# Fitting a nanobody to nicotinamide-nucleotide amidase

The surface this nanobody covers on an actinomycete nicotinamide-nucleotide amidase spans helices, loops and a strand, mixing acidic side chains, hydrophobic patches and exposed backbone. All structures and binding changes here are computed, not measured.

Target sequence: MSAVYRGGVVVYATDLKAELAGVPEDLLAAVGPVHPDTAAALATGVRMRLGADYGLATTGVAGPDPQAGVSAGTVYVAAAGARSVQVRKLQLNGDRETIRRASVQAVLELGAALVAEELD

Starting nanobody: QVQLVESGGGLVQAGGSLRLSCTASGRAISDYSVAWFRQAPGKERDRVSAISRYGGLTWYHDSVKGRFTISRDNAKNTVYLQMNSLKPEDTAVYYCAAGKGLLATDESDYDYWGQGTQVTVSS

Backbone model:
């Protein structure tokens, strides 16, 4: 049993990012669903909504086609704690599954780094 | 540690404009959300405006909305506050501050502060 994992949400649709993850609608209108500020807002929102100590988020374009002016393989990962949020841009290659797996690994690494910094 | 230096303050007549700059050194300003605060003589420090790391979120106090515009140029390591239609009540020392959150409104969420720049609006 995971004593530390509180849950997660899949918010593929842009409106669900606002409704379920608390991303400001004005932000989504201004910069879209694939942007470093959107990733930060997703991580912050999921942390708050689920009552967790940390929130993690990924948002990106798995391809093969670009979306909203963002090339395939562009992913932002974010980790949010009580005092800070960190964001990393990834430019990944491969099929959708490869991109998804690499994104998960990157966000877990970012989350671990944030936890280490906050314990100092 | 990031160091912040404000510039662009001065004396201006009511209805005029000024552009404040907040330039960072030591660290990249893109690591931070940034806010402007101001403090008039005998008053508490007020929040003026804030901007997220890449500009996707901005916030303005109601007293300045429509007149002031916050922006950032991360390549120049600088955040700006464009102040138009200035009024005597805008007279204050203006401070920029940097924090690691998404976009905070409380001054306690900003860890790094500049020394301030004086803005004086005459009638």
């Amino acid at each position: 049993m995971s004593a530390v994992y509180r849950g997660g949400v899949v918010v593929y649709a842009t409106d669900l990012k606002a409704e379920l993850a608390g991303v400001p609608e004005d932000l989504l209108a201004a910069v879209g669903p694939v942007h470093p500020d959107t990733a930060a807002a997703l991580a912050t929102g999921v942390r708050m909504r689920l009552g967790a100590d940390y929130g993690l988020a990924t948002t990106g374009v798995a391809g093969p086609d670009p979306q909203a002016g963002v090339s395939a393989g562009t992913v932002y990962v974010a980790a949010a704690g009580a005092r800070s949020v960190q964001v990393r841009k990834l430019q990944l290659n491969g099929d959708r599954e490869t991109i998804r797996r690499a994104s998960v690994q990157a966000v877990l690494e970012l989350g671990a780094a944030l936890v280490a910094e906050e314990l100092d | 540690q990031v160091q912040l230096v404000e510039s662009g303050g001065g004396l201006v007549q009511a209805g005029g404009s000024l552009r404040l700059s907040c330039t960072a050194s030591g660290r990249a300003i893109s690591d931070y959300s940034v806010a402007w605060f101001r403090q008039a003589p005998g008053k508490e420090r007020d929040r003026v405006s804030a901007i997220s790391r890449y500009g996707g979120l901005t916030w303005y106090h109601d007293s300045v909305k429509g007149r002031f515009t916050i922006s950032r140029d991360n390549a120049k390591n600088t955040v700006y506050l464009q102040m138009n239609s200035l009024k005597p009540e805008d007279t204050a020392v203006y401070y920029c501050a940097a924090g690691k959150g998404l976009l905070a409104t409380d001054e306690s969420d900003y860890d790094y502060w500049g020394q301030g720049t004086q803005v004086t609006v005459s009638s």

Numbering is sequential along each chain, and mutations always belong to the binder. Each variant is compared with the working design, the best so far.

## The helices and the neighbouring strand

Problem: Binder S52 hydrogen-bonds to target D37, Y54 rests on target P36, and R53 and K100 bond to target V85's backbone. What does S52->T/R53->Q/Y54->F/K100->Y do?

Solution: Predicted binding is stronger, and this becomes the working design. The pose shifts: T52, Q53 and F54 all bond to target D37, F54 reaches target V87, Y100 lies against target R83 and S84, and R27 forms a salt bridge with target E117. Phenylalanine may suit the nonpolar patch, but no mutation can be credited alone.

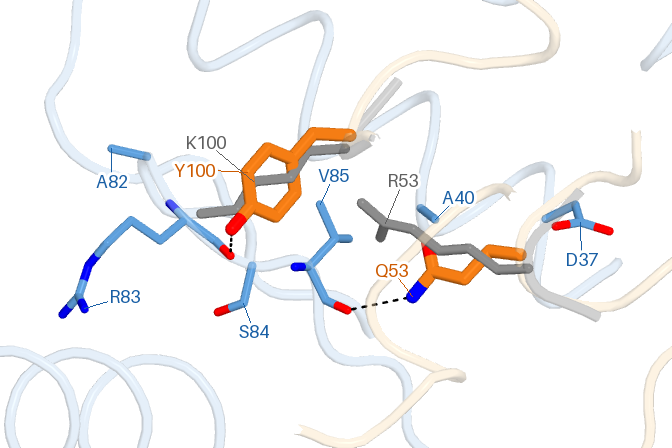
K100->Y and R53->Q near target D37 and V85, with the old binder overlaid on the new pose, old side chains gray, new ones orange and target residues blue. Only one of the repeated predictions is pictured each time, with dashes for its possible hydrogen bonds; the text counts only contacts that most of the models share.

Problem: Binder Y32 grazes target R83, T52 bonds to target D37, and L102 contacts target P24 and A41. How does Y32->F/T52->S/L102->Y fare?

Solution: Predicted binding is weaker. The variant cannot be placed reliably, so contacts do not explain the loss.

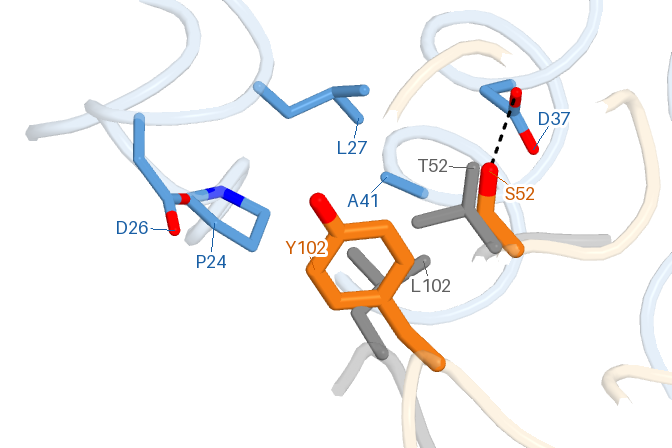
L102->Y and T52->S near target P24, D37 and A41.

Problem: Binder T52 and F54 hold target D37, while Y100 covers target R83 and S84. What follows from T52->R/F54->R/Y100->Q?

Solution: Predicted binding is much weaker, with no dependable pose. Arginine complements aspartate in charge, but may be too bulky here.

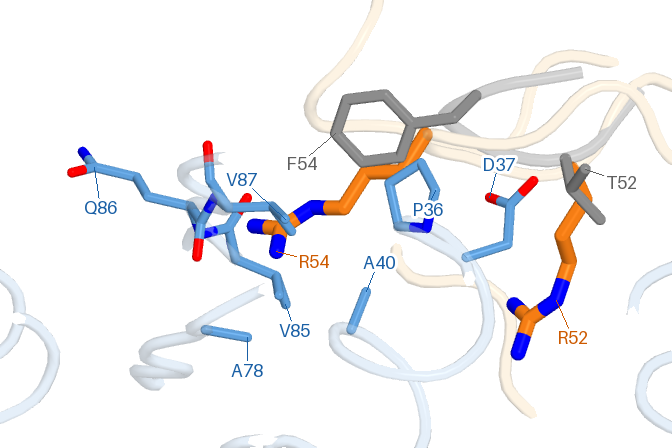
F54->R and T52->R overlaid on the earlier pose, near target P36, D37 and V87.

Problem: Binder D31 and Y100 touch target S84, and F54 spans target P36 and V87. What about D31->T/F54->A/Y100->D?

Solution: Much weaker binding is predicted. The new contacts are uncertain, though removing both rings plausibly costs packing.

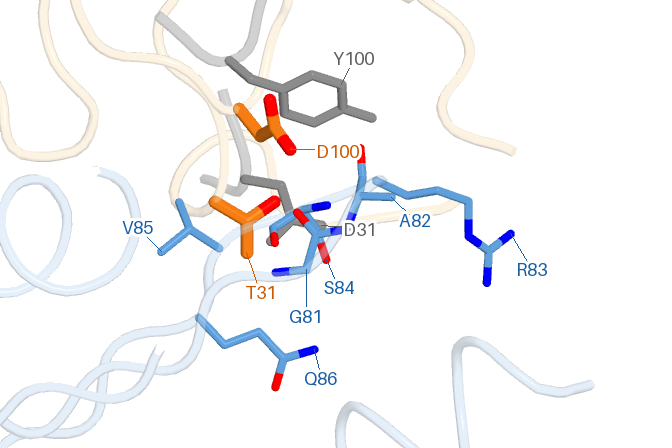
Y100->D and D31->T near target R83, S84 and V85.

Problem: Binder F54 and G55 bond to target D37, L57 meets target D26 and L27, and Y100 bonds to target R83's backbone. What does F54->Y/G55->S/L57->F/Y100->F change?

Solution: Predicted binding weakens greatly, leaving the placement unclear. The aromatic swaps are modest, so losing glycine is one suspect.

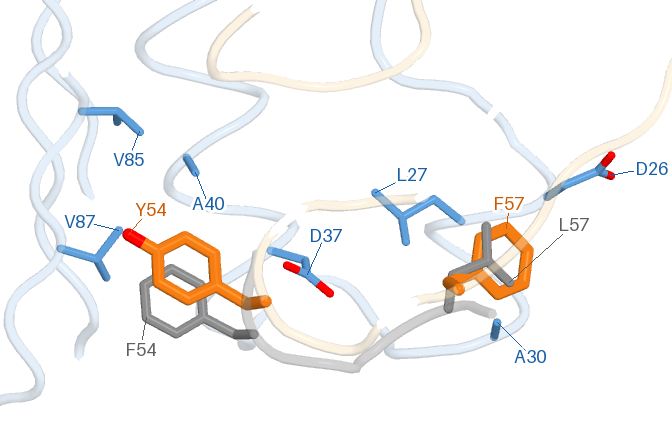
F54->Y and L57->F near target L27, D37 and V87.

Problem: Binder T52, G55 and G56 bond to target D37, and Y32 brushes target R83. How does Y32->H/T52->K/G55->R/G56->K compare?

Solution: It is far weaker in predicted binding, without a trustworthy pose. Long, positive side chains may distort the turn that cradles the aspartate.

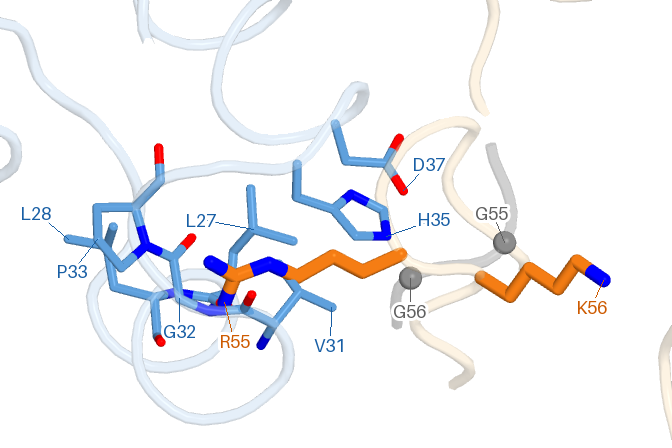
G56->K and G55->R overlaid on the earlier pose, near target V31, H35 and D37.

Problem: Binder R27 pairs with target E117, Q53 bonds to target D37 and V85, and G55 also bonds to that aspartate. What comes of R27->K/Q53->R/G55->H?

Solution: Predicted binding is much weaker, and the contacts are unresolved. The starting design accommodates R53, which casts more suspicion on the other mutations.

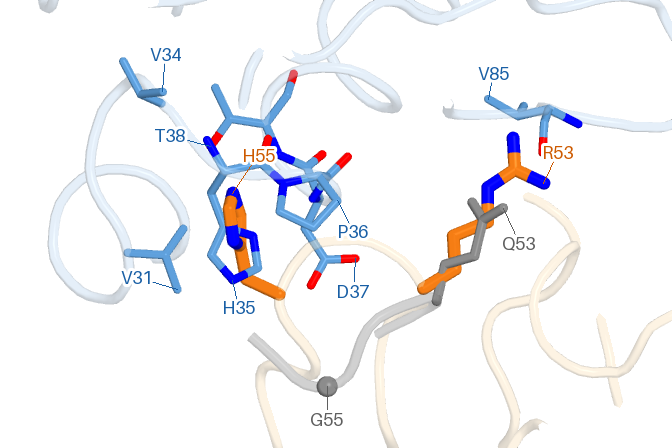
Q53->R and G55->H overlaid on the earlier pose, near target D37 and V85.

## CDR3 and the CDR2 turn

Problem: Binder L102 sits against target P24 and A41, while A104 and T105 make no lasting contact. What does L102->Y/A104->P/T105->R do?

Solution: Binding is predicted to be stronger, and all three mutations carry forward. Y102 nestles against target P24 and L27 and hydrogen-bonds to target D26, although binder R27 loses its salt bridge. Tyrosine's ring and hydroxyl seem suited to this mixed patch. Binder P104 and R105 make no steady contact but could influence loop shape.

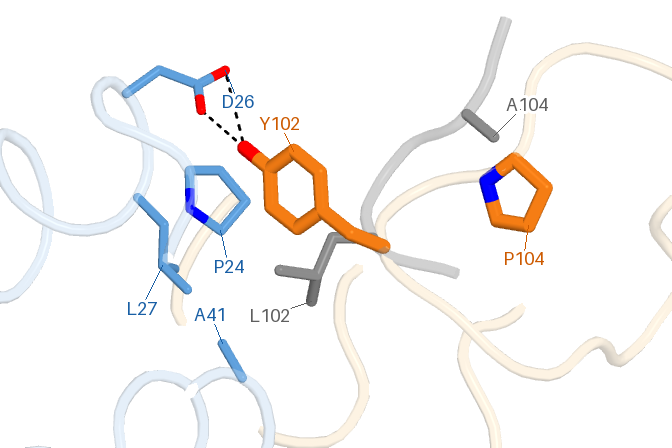
L102->Y and A104->P, with target P24, D26 and L27.

Problem: Binder F54 and G55 offer backbone bonds to target D37, and L57 touches target D26. How does F54->Y/G55->L/L57->Y fare?

Solution: Predicted binding is far weaker. No reliable pose emerges, possibly because leucine crowds the turn.

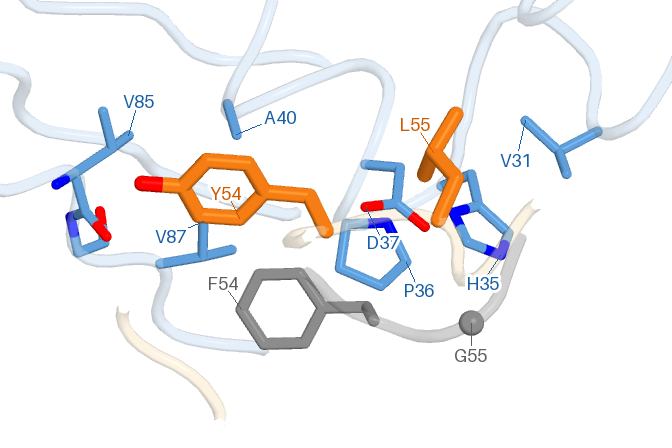
F54->Y and G55->L overlaid on the earlier pose, near target P36, D37 and V87.

Problem: Binder R27 skims target S84 and E117, F54 and G56 bond to target D37, and Y100 lines target R83 to V85. What about R27->T/F54->I/G56->S/Y100->S?

Solution: The prediction is much weaker binding, with uncertain geometry. Lost aromatic packing or an altered turn could be responsible.

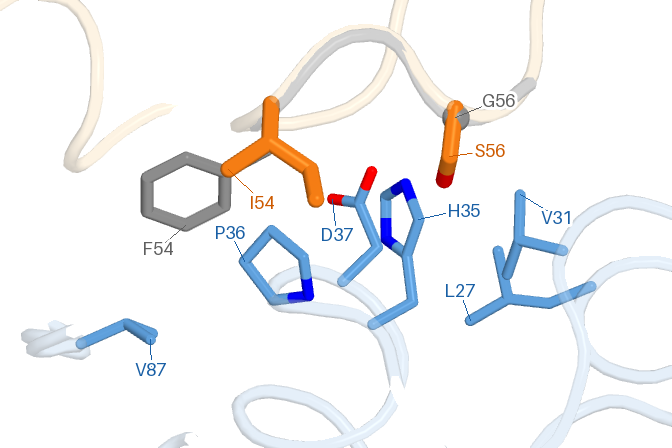
F54->I and G56->S overlaid on the earlier pose, near target P36, D37 and V87.

Problem: Binder G55 bonds to target D37 through its backbone. What does G55->N do alone?

Solution: Predicted binding becomes much weaker, and no pose is convincing. This position probably needs glycine's small size or backbone freedom, consistent with the losses in variants carrying serine, arginine, histidine or leucine there.

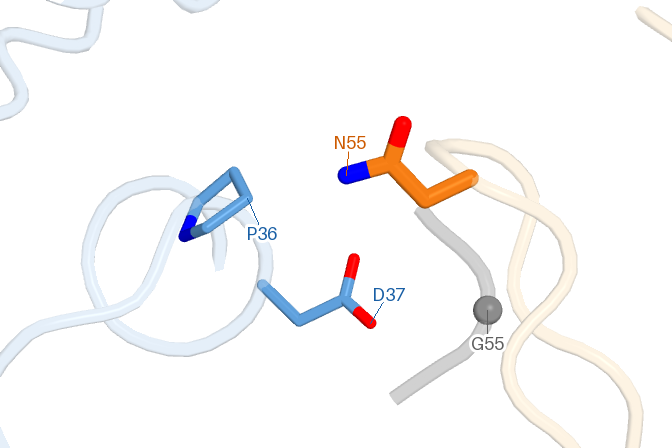
G55->N beside target P36 and D37.

Problem: Binder Y32 lightly touches target R83, T52 and G55 bond to target D37, and Y102 bonds to target D26. What follows from Y32->F/T52->V/G55->S/Y102->F?

Solution: Far weaker binding is predicted, with no settled placement. Valine and phenylalanine lack hydroxyls for the aspartates, though replacing G55 might suffice to explain the loss.

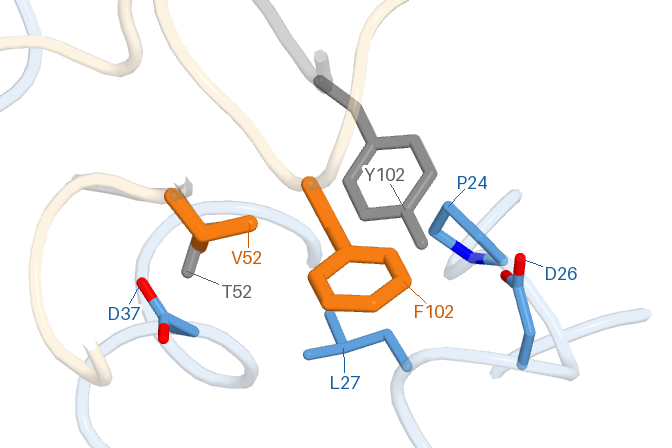
Y102->F and T52->V near target D26 and D37.

## The strand and its flanking patches

Problem: Binder D31 grazes target S84 to Q86, F54 covers target P36, D37 and V87, and Y102 engages target P24, D26 and L27. How does D31->M/F54->W/Y102->P compare?

Solution: Predicted binding is weaker. M31 gains a backbone bond to target V85 and R27 regains its salt bridge, but W54 loses target V87 and P102 keeps only target P24. These losses apparently outweigh the gains.

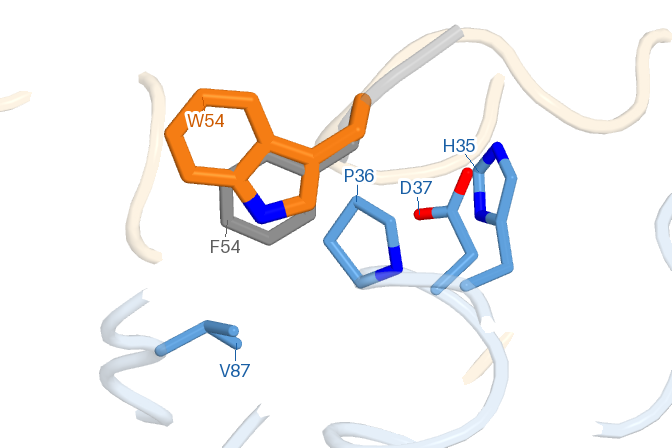
F54->W near target P36, D37 and V87.

Problem: Binder D31 brushes the strand, T52 bonds to target D37, L57 touches target D26, and Y100 lies along target R83 to V85. What comes of D31->A/T52->D/L57->P/Y100->I?

Solution: Predicted binding is much weaker, and the arrangement is uncertain. Binder D52 may repel target D37, while proline could bend CDR2 out of shape.

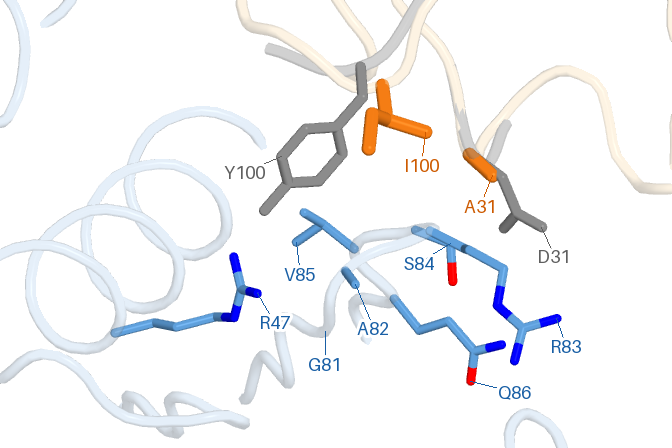
Y100->I and D31->A overlaid on the earlier pose, near target R83, S84 and V85.

Problem: Binder Y100 bonds to target G81's backbone and rests on target R83 to V85. What does Y100->T do alone?

Solution: Predicted binding is stronger, making this the working design. T100 keeps that packing without the bond. Binder D31 gains a backbone bond to target V85 and Y32 settles onto target S84, while G55 loses its bond to target D37. The smaller side chain probably lets CDR1 approach the strand.

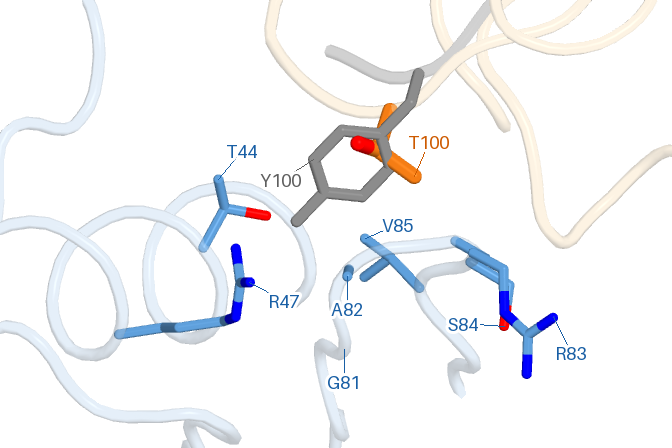
Y100->T near target G81, R83, S84 and V85.

## The whole interface

The best design carries S52->T/R53->Q/Y54->F/K100->T/L102->Y/A104->P/T105->R. Its predicted binding is much stronger than the starting design's, with moderate confidence in the modelled interface.

Final sequence: QVQLVESGGGLVQAGGSLRLSCTASGRAISDYSVAWFRQAPGKERDRVSAITQFGGLTWYHDSVKGRFTISRDNAKNTVYLQMNSLKPEDTAVYYCAAGTGYLPRDESDYDYWGQGTQVTVSS

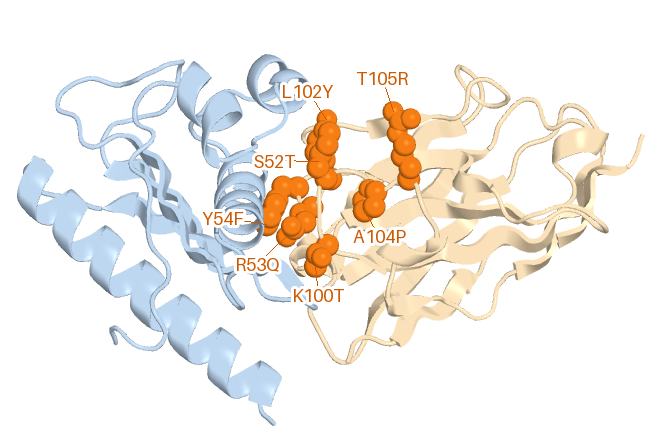
The final complex, with the target pale blue, the binder pale orange and side chains that differ from the start as orange spheres.

The predictions favor a compact CDR2 that holds target D37 with the T52 hydroxyl and the backbones of Q53, F54 and G56, while the F54 ring covers target P36 and V87. Binder G55 appears to matter for shape, since its hydrogen bond is dispensable.

Along the strand, they favor threonine over tyrosine at binder position 100, with D31 and Q53 bonding to target V85's backbone. At binder position 102, a ring bearing a hydroxyl suits target P24, D26 and L27, though that mutation is never tested alone. Binder R27 pairs with target E117 in the final model, but that bridge does not consistently track improvement.

The clearest thing to avoid is replacing binder G55. Charged residues at binder positions 52 and 54 to 56 also look unfavorable, although that evidence comes only from combined mutations.